Shaping a nanobody against a Gongylonema pulchrum DUF2887 protein

The site on this target, a DUF2887 domain-containing protein from Gongylonema pulchrum, poses a problem of mixed chemistry. Its helices set greasy side chains among charged ones, next to a proline-rich tail, so a binder has to cover nonpolar surface without cutting charges off from water or a partner. All structures and outcomes here are model predictions, and none comes from an experiment.

Target sequence: MEDLAEKIRKDTQSTTALTAQEKSALQKMEDIGKNSGLTVRQQVDQVKAIFNALSETEQQKIRDFLRSELPPRPSPPPQ

Starting nanobody: QVQLVESGGALVQPGGSLRLSCAASGFNFSFSAMRWYRQAPGKEREWVAGMLLFEIPISYEDSVKGRFTISRDDARNTVYLQMNSLKPEDTAVYYCNVFIRGNYWGQGTQVTVSS

Predicted complex (target, then binder):
């Protein structure tokens, strides 16, 4: 199984669905998420600050990209 | 190792409220997608609410919008599902889910809304 963080980093680099500005913002968000010197709250707040500074169109494109990185409907665990 | 433990399920009357908790550990919270699912007797599991990576965006299944709220307490590594205006059709086992290297599930917590 591929780590979700690694999958997203790789796909951010290769995608044609995002502009250079959108990729740069998303890469900064990814770097913050890996920064072990930050608390989870600090990571979330800093990522949200980057995201909220983008236009609505840019935000929606990043939202759609991140949603596509997740499976749409996981199976329930075995009983 | 990833561990998810749901709690808070109970018997409630229609129109009542209940808050479910999912205590989580063993993963990077920022790169995780945290979700709530439910399964009623004899029905397929259905998605209820979710937080995408970095908590962007929060989303809900149409039948629960305006009634249910997902939230996170980062200090406690806990995800909540606040359920208001409960209806008999909300009766189900509620499961917490996280996706990282695959799907991880809690054992579920029973919510019963009696008419």
């Amino acid at each position: 199984m591929e780590d979700l963080a690694e999958k997203i980093r790789k796909d951010t680099q290769s995608t044609t669905a995002l502009t250079a500005q959108e990729k740069s913002a998303l890469q900064k968000m990814e770097d913050i998420g890996k920064n072990s010197g930050l608390t989870v709250r600090q990571q979330v707040d800093q990522v949200k600050a980057i995201f909220n500074a983008l236009s609505e169109t840019e935000q929606q494109k990043i939202r759609d990209f991140l949603r596509s990185e997740l499976p749409p409907r996981p199976s329930p665990p075995p009983q | 190792q990833v561990q998810l433990v749901e709690s808070g399920g109970a018997l409630v009357q229609p129109g009542g409220s209940l808050r479910l908790s999912c205590a989580a550990s063993g993963f990077n919270f920022s790169f995780s997608a945290m979700r709530w699912y439910r399964q009623a007797p004899g029905k397929e599991r259905e998605w209820v609410a979710g937080m995408l990576l970095f908590e962007i965006p929060i989303s809900y299944e149409d039948s629960v919008k305006g009634r249910f709220t997902i939230s996170r307490d980062d200090a406690r590594n806990t995800v909540y599902l606040q359920m208001n205006s409960l209806k008999p059709e909300d009766t189900a086992v509620y499961y917490c889910n996280v996706f990282i290297r695959g799907n991880y599930w809690g054992q579920g917590t029973q919510v019963t809304v009696s008419s």

Numbering runs sequentially along each chain, without an antibody scheme. Every swap is in the binder, and each variant is built on the baseline, the best design so far.

The first variant swaps N to S at position 103 in CDR3, where the asparagine rests against target P74. Predicted binding is about the same, and the baseline stays. Serine only grazes P74, while binder L53 picks up target L66. Close contact from position 103 seems to matter little.

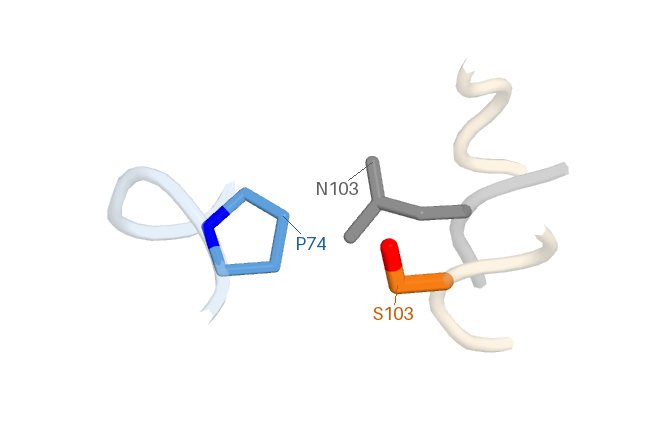
N to S at position 103 beside target P74, with the old side chain gray, the new one orange and target residues blue. These views use one predicted model apiece and draw its polar contacts as dashes; the discussion ignores those that don't recur across predictions.

In CDR1, S to T at position 30 alters a residue that hydrogen-bonds to target Q43. Predicted binding holds level, so serine remains. Threonine keeps a hydroxyl and adds a methyl, but the complex is too uncertain to show whether the bond survives.

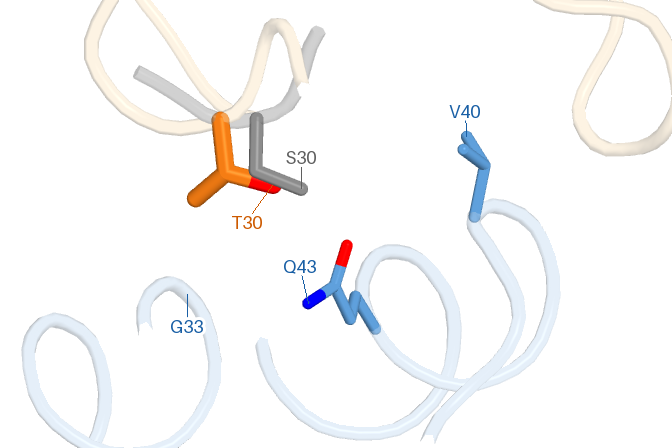
S to T at position 30, with target G33, V40 and Q43.

The next variant pairs P to R at position 57 in CDR2 with G to Y at position 102 in CDR3. The proline lies against target R63, and the glycine skims target M1. Predicted binding hardly moves, and neither swap is kept. Arginine still meets R63 but sits near the like charge of target R67, while tyrosine leans on M1. Binder L53 and I56 gain target L66 and V47 respectively, and binder R101 loses its salt bridge to target D3. Gains and costs may cancel.

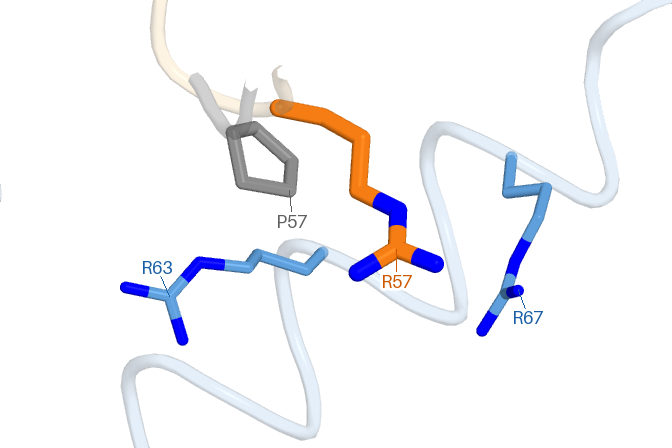
P to R at position 57, with target R63 and R67.

I to N at position 56 in CDR2 comes with N to D at position 97 in CDR3. The isoleucine touches target F51, and the old asparagine just reaches target P74. Predicted binding is weaker, and the pair is dropped. No reliable structure emerges. Lost nonpolar contact or the added charge could be responsible.

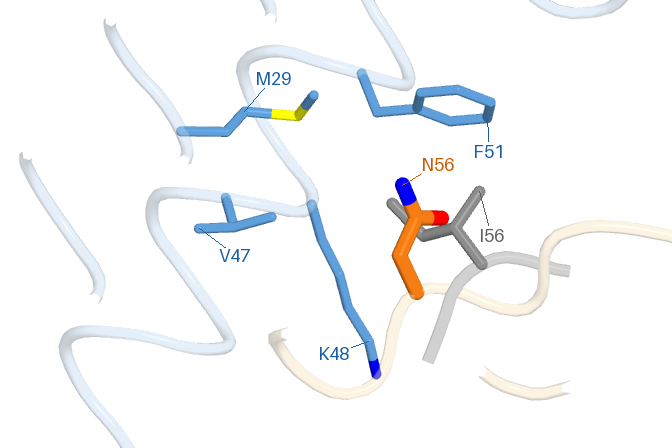
I to N at position 56, with target M29, V47, K48 and F51.

Within CDR2, F to V at position 54 joins I to R at position 56. The phenylalanine contacts target M29 and V47, and the isoleucine target F51. The baseline stands, as predicted binding weakens. The binder's placement is uncertain, but shrinking one hydrophobic residue and charging another plausibly suits this greasy patch poorly.

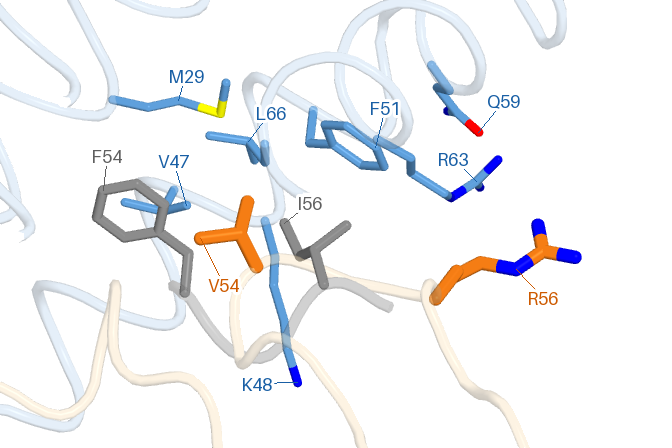
F to V at position 54 and I to R at position 56, with target M29, V47 and F51.

Another variant combines F to E at position 54, against target M29 and V47, with G to Q at position 102, at the edge of target M1. It has weaker predicted binding and is set aside. Its contacts cannot be read reliably. A carboxylate among nonpolar side chains is a likely cost, though the glutamine may contribute.

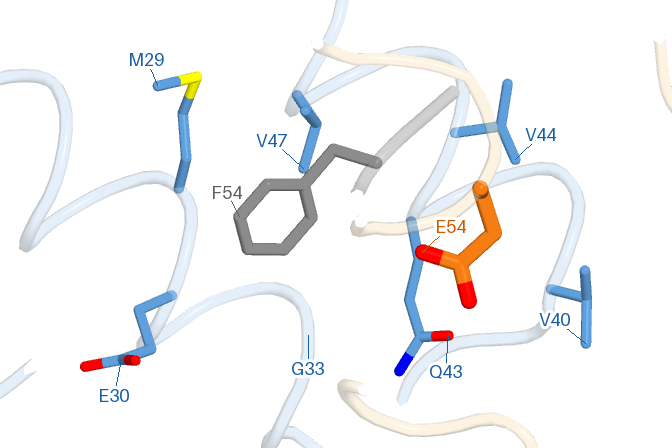
F to E at position 54, with target M29, E30 and V47.

S to V at position 30 is tried together with I to T at position 100 in CDR3. The serine hydrogen-bonds to target Q43, and the isoleucine's backbone bonds to that of target L4. Predicted binding is much stronger, and this becomes the baseline. Valine now rests on Q43, while threonine only brushes L4. Binder F31, L53 and F54 gain target I8, L66 and E30 respectively. The loops may seat better overall, but neither swap can take the credit alone.

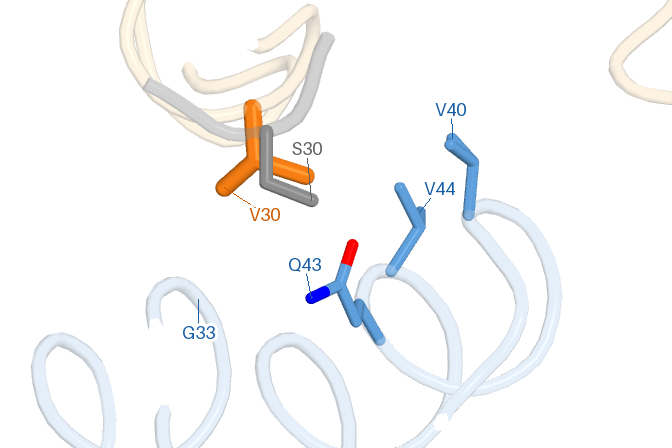
S to V at position 30, with target G33, V40, Q43 and V44.

With V30 and T100 in the binder, N to W at position 103 enlarges the residue beside target P74. Predicted binding is essentially unchanged, so asparagine stays. Tryptophan spans target P71 and P74. As with serine earlier, the amount of contact here appears unimportant.

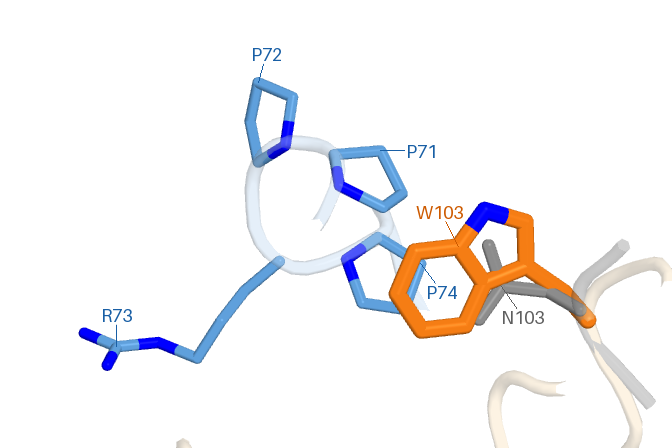
N to W at position 103, with target P71 through P74.

I to N at position 56 now appears alone, replacing a side chain that touches target F51 and R63. The result is much weaker predicted binding, and isoleucine is retained. Asparagine keeps R63 but loses F51, and the binder shifts. Binder F54 takes up F51, binder F31 leaves target G33 and K34 for M29, and binder L53 leaves target I8. A hydrophobic residue at 56 probably helps hold the loops in register.

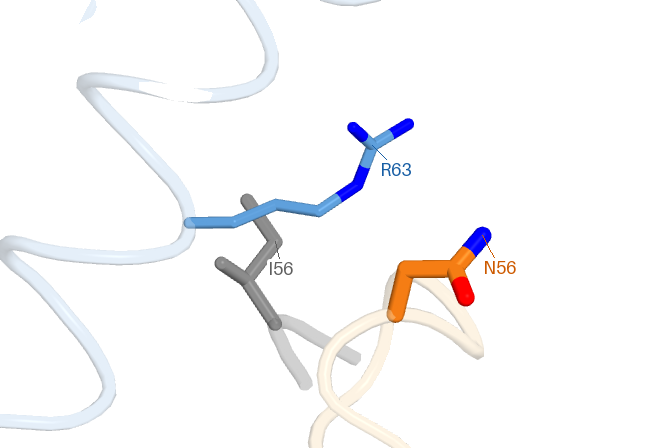
I to N at position 56 near target R63, with the old binder laid onto the new pose.

In CDR3, R to L at position 101 replaces an arginine that only grazes target M1 in this baseline. Predicted binding comes out weaker, and the swap is discarded. Leucine lies against target D3, and binder N28 loses its hydrogen bond to the backbone of target G33. A positive charge may be the better neighbor for acidic D3, its salt-bridge partner in the starting design.

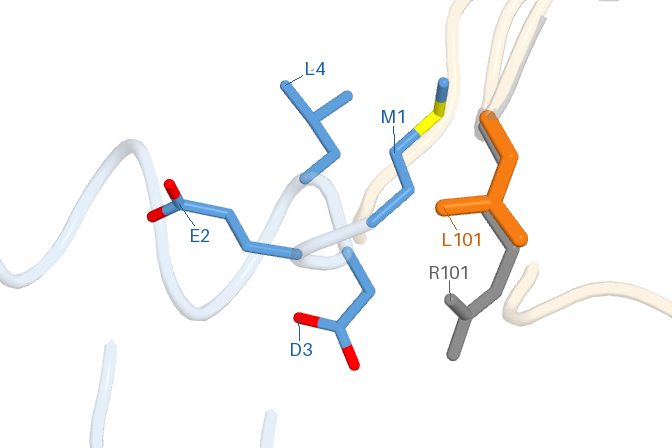
R to L at position 101, with target M1, E2, D3 and L4.

R to W at position 35 changes a CDR1 residue lying alongside target R73. There is no clear change in predicted binding, and the baseline holds. Tryptophan keeps the contact, binder W105 gains target P76, and binder I56 loses target R63. Either large side chain seems able to cover R73.

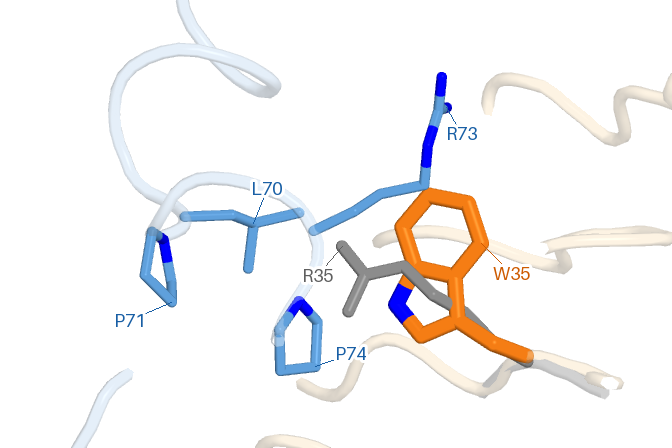
R to W at position 35, with target L70, P71, R73 and P74.

R to L at position 35 is then paired with L to Y at position 52 in CDR2. The old residues meet target R73 and L70 respectively. Predicted binding is far weaker, so both are retained. The model gives no dependable arrangement. Tyrosine may crowd the helix around L70, but its effect cannot be separated from the loss of arginine.

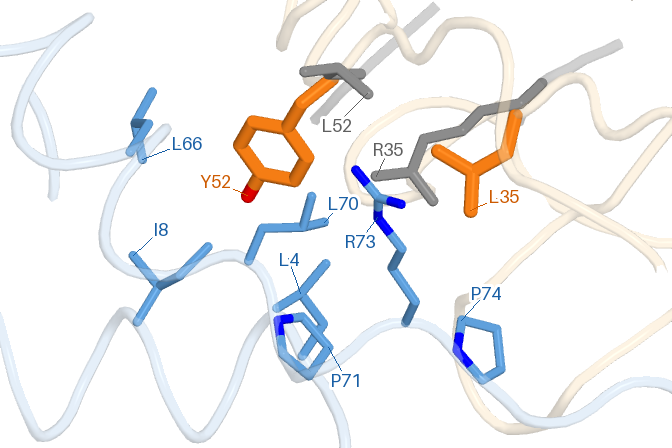
L to Y at position 52 and R to L at position 35, with target L66, L70 and R73.

F to T at position 54 accompanies T to S at position 100. The ring sits among target M29, E30, V47 and L66, while the old threonine lightly touches target L4. This variant is much weaker in predicted binding and is not kept. Of the ring's partners only V47 remains, although serine makes a backbone hydrogen bond with L4. The binder shifts, and its N28 and F31 both lose target G33. Removal of the ring is the likelier cause, though it is not isolated here.

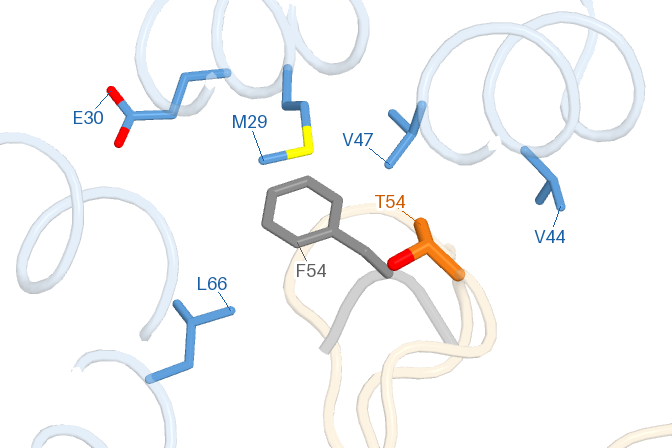
F to T at position 54, with target M29, E30, V47 and L66.

F to L at position 54 is a single swap at the same contact with target M29, E30, V47 and L66. Predicted binding weakens sharply, and phenylalanine stays. There is no trustworthy structure to inspect. Since leucine is also hydrophobic, the ring's size or flat shape probably matters.

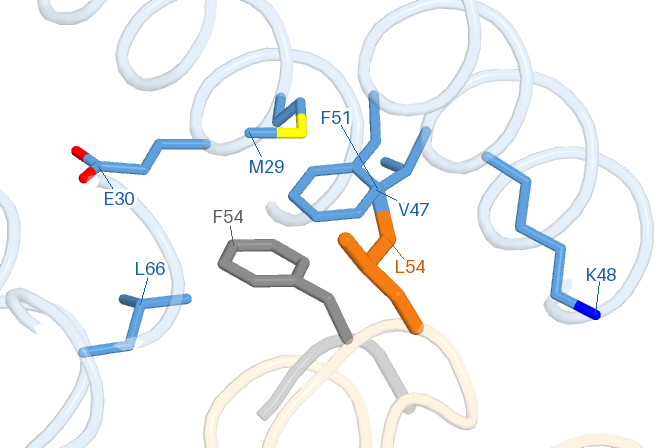
F to L at position 54, with target M29, V47, F51 and L66.

S to L at position 32 in CDR1 is combined with L to I at position 52. The serine skims target L4, and the old leucine rests on target L70. Much weaker predicted binding leaves the baseline in place. The new contacts are uncertain, but extra bulk at 32 or branching near the backbone at 52 could spoil a close fit.

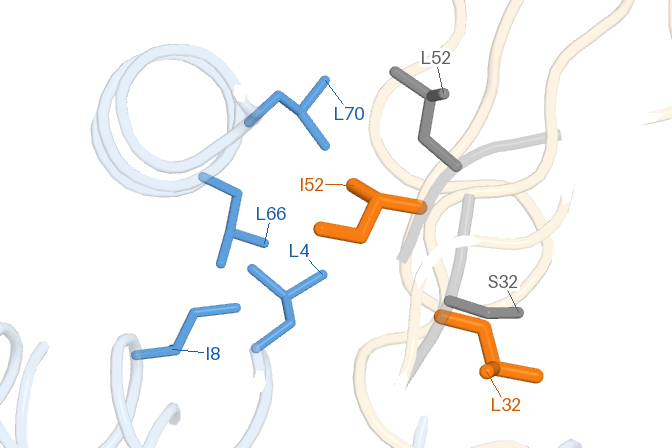
L to I at position 52 and S to L at position 32, with target L4, I8, L66 and L70.

L to G at position 53 in CDR2 replaces a side chain touching target L4, I8, L66 and L70. Binding is predicted to be far weaker, so leucine remains. The model cannot place this binder with confidence. Glycine probably leaves a hydrophobic hollow unfilled and loosens the loop.

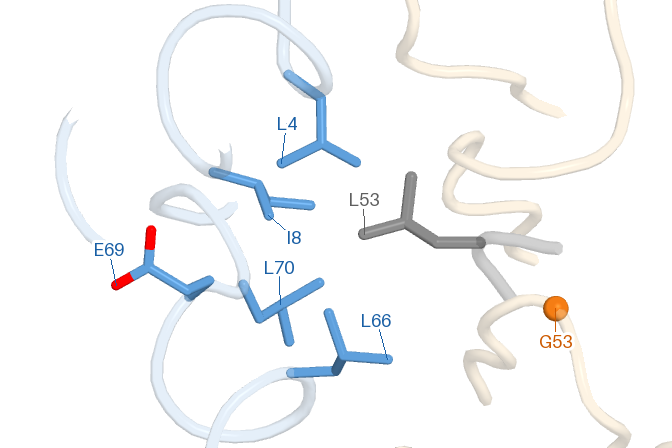
L to G at position 53, with target L4, I8, L66 and L70.

P to Q at position 57 changes a residue that now only just reaches target R67. Predicted binding is stronger, and glutamine joins the baseline. It lies along target R63 and hydrogen-bonds to R67. The backbone of binder I56 bonds to R63, and that of binder T100 to target L4, while binder L52 trades target L70 for R63. Despite some lost contacts elsewhere, a neutral amide seems to suit these arginines, engaging them without charge repulsion.

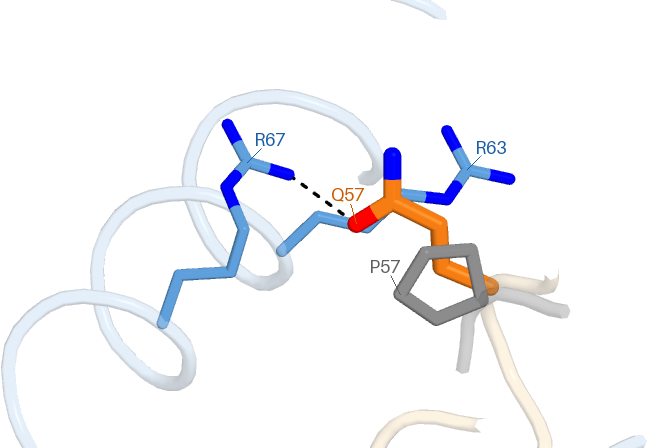
P to Q at position 57, with target R63 and R67.

Q to Y at position 57 then replaces that partner of target R63 and R67. Predicted binding becomes much weaker, and glutamine is kept. Tyrosine also hydrogen-bonds to R67 and lies against it, but both it and binder L52 lose R63. Farther away, binder F31 loses target K34, and binder F54 trades target E30 for F51. The bond to R67 is apparently not enough, and the rigid ring may disturb the wider fit.

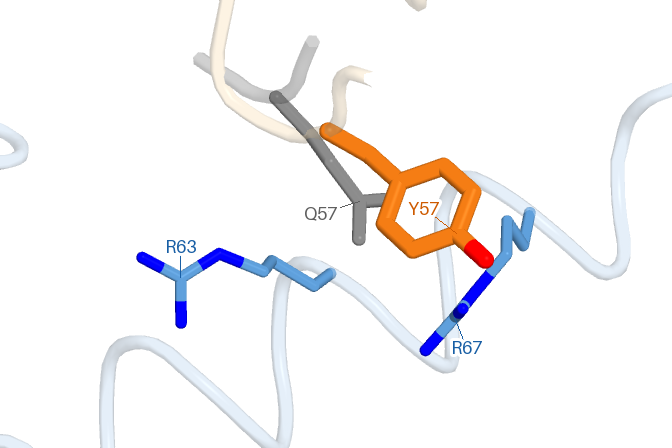
Q to Y at position 57, with target R63 and R67.

V to L at position 30 lengthens the side chain against target G33 and Q43. Stronger predicted binding makes this the new baseline. Leucine has the same partners, while binder E55 loses target V44 and binder W105 loses target P77. The contacts do not explain the gain, though leucine may fill the space better.

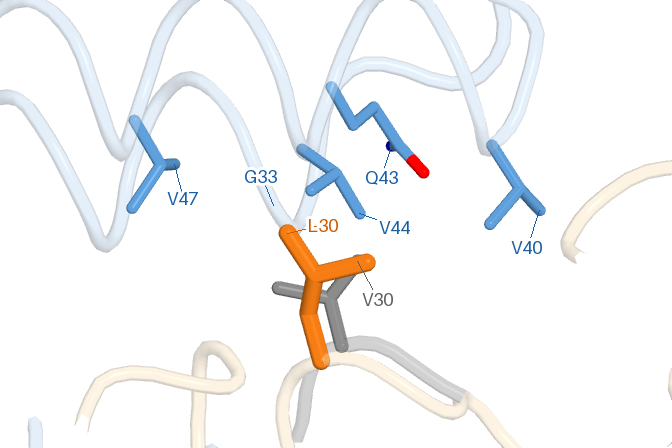
V to L at position 30, with target G33, V40, Q43, V44 and V47.

This is the best design overall, with much stronger predicted binding than the start and a confidently modelled interface. It carries S to L at position 30, P to Q at position 57 and I to T at position 100.

Final nanobody: QVQLVESGGALVQPGGSLRLSCAASGFNFLFSAMRWYRQAPGKEREWVAGMLLFEIQISYEDSVKGRFTISRDDARNTVYLQMNSLKPEDTAVYYCNVFTRGNYWGQGTQVTVSS

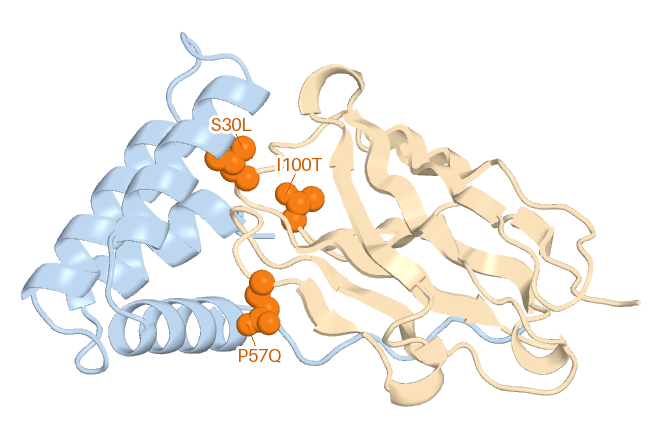
The whole final complex, with the target pale blue, the binder pale orange and side chains that differ from the start as orange spheres.

The predictions favor a hydrophobic CDR2 at the center of the interface. Binder L53 fills the space by target L4, I8 and L70, the ring of binder F54 meets target M29, V47 and L66, and binder I56 covers target F51. Around this core they favor leucine at binder position 30 and a flexible, neutral amide at 57, facing target R63 and R67. Binder R101 pairs with target D3 and appears worth keeping. Binder F31 and the salt bridge from binder E55 to target K48 also belong to the interface but are untested, and the separate value of binder T100 is unknown.

Toward the proline-rich tail, binder position 103 accepts small or large residues and position 35 accepts tryptophan, without predicted gain. The predictions argue against smaller or polar residues at binder positions 53, 54 and 56, tyrosine at 57 and leucine at 101. They also suggest caution in replacing binder L52, although that evidence comes only from paired swaps.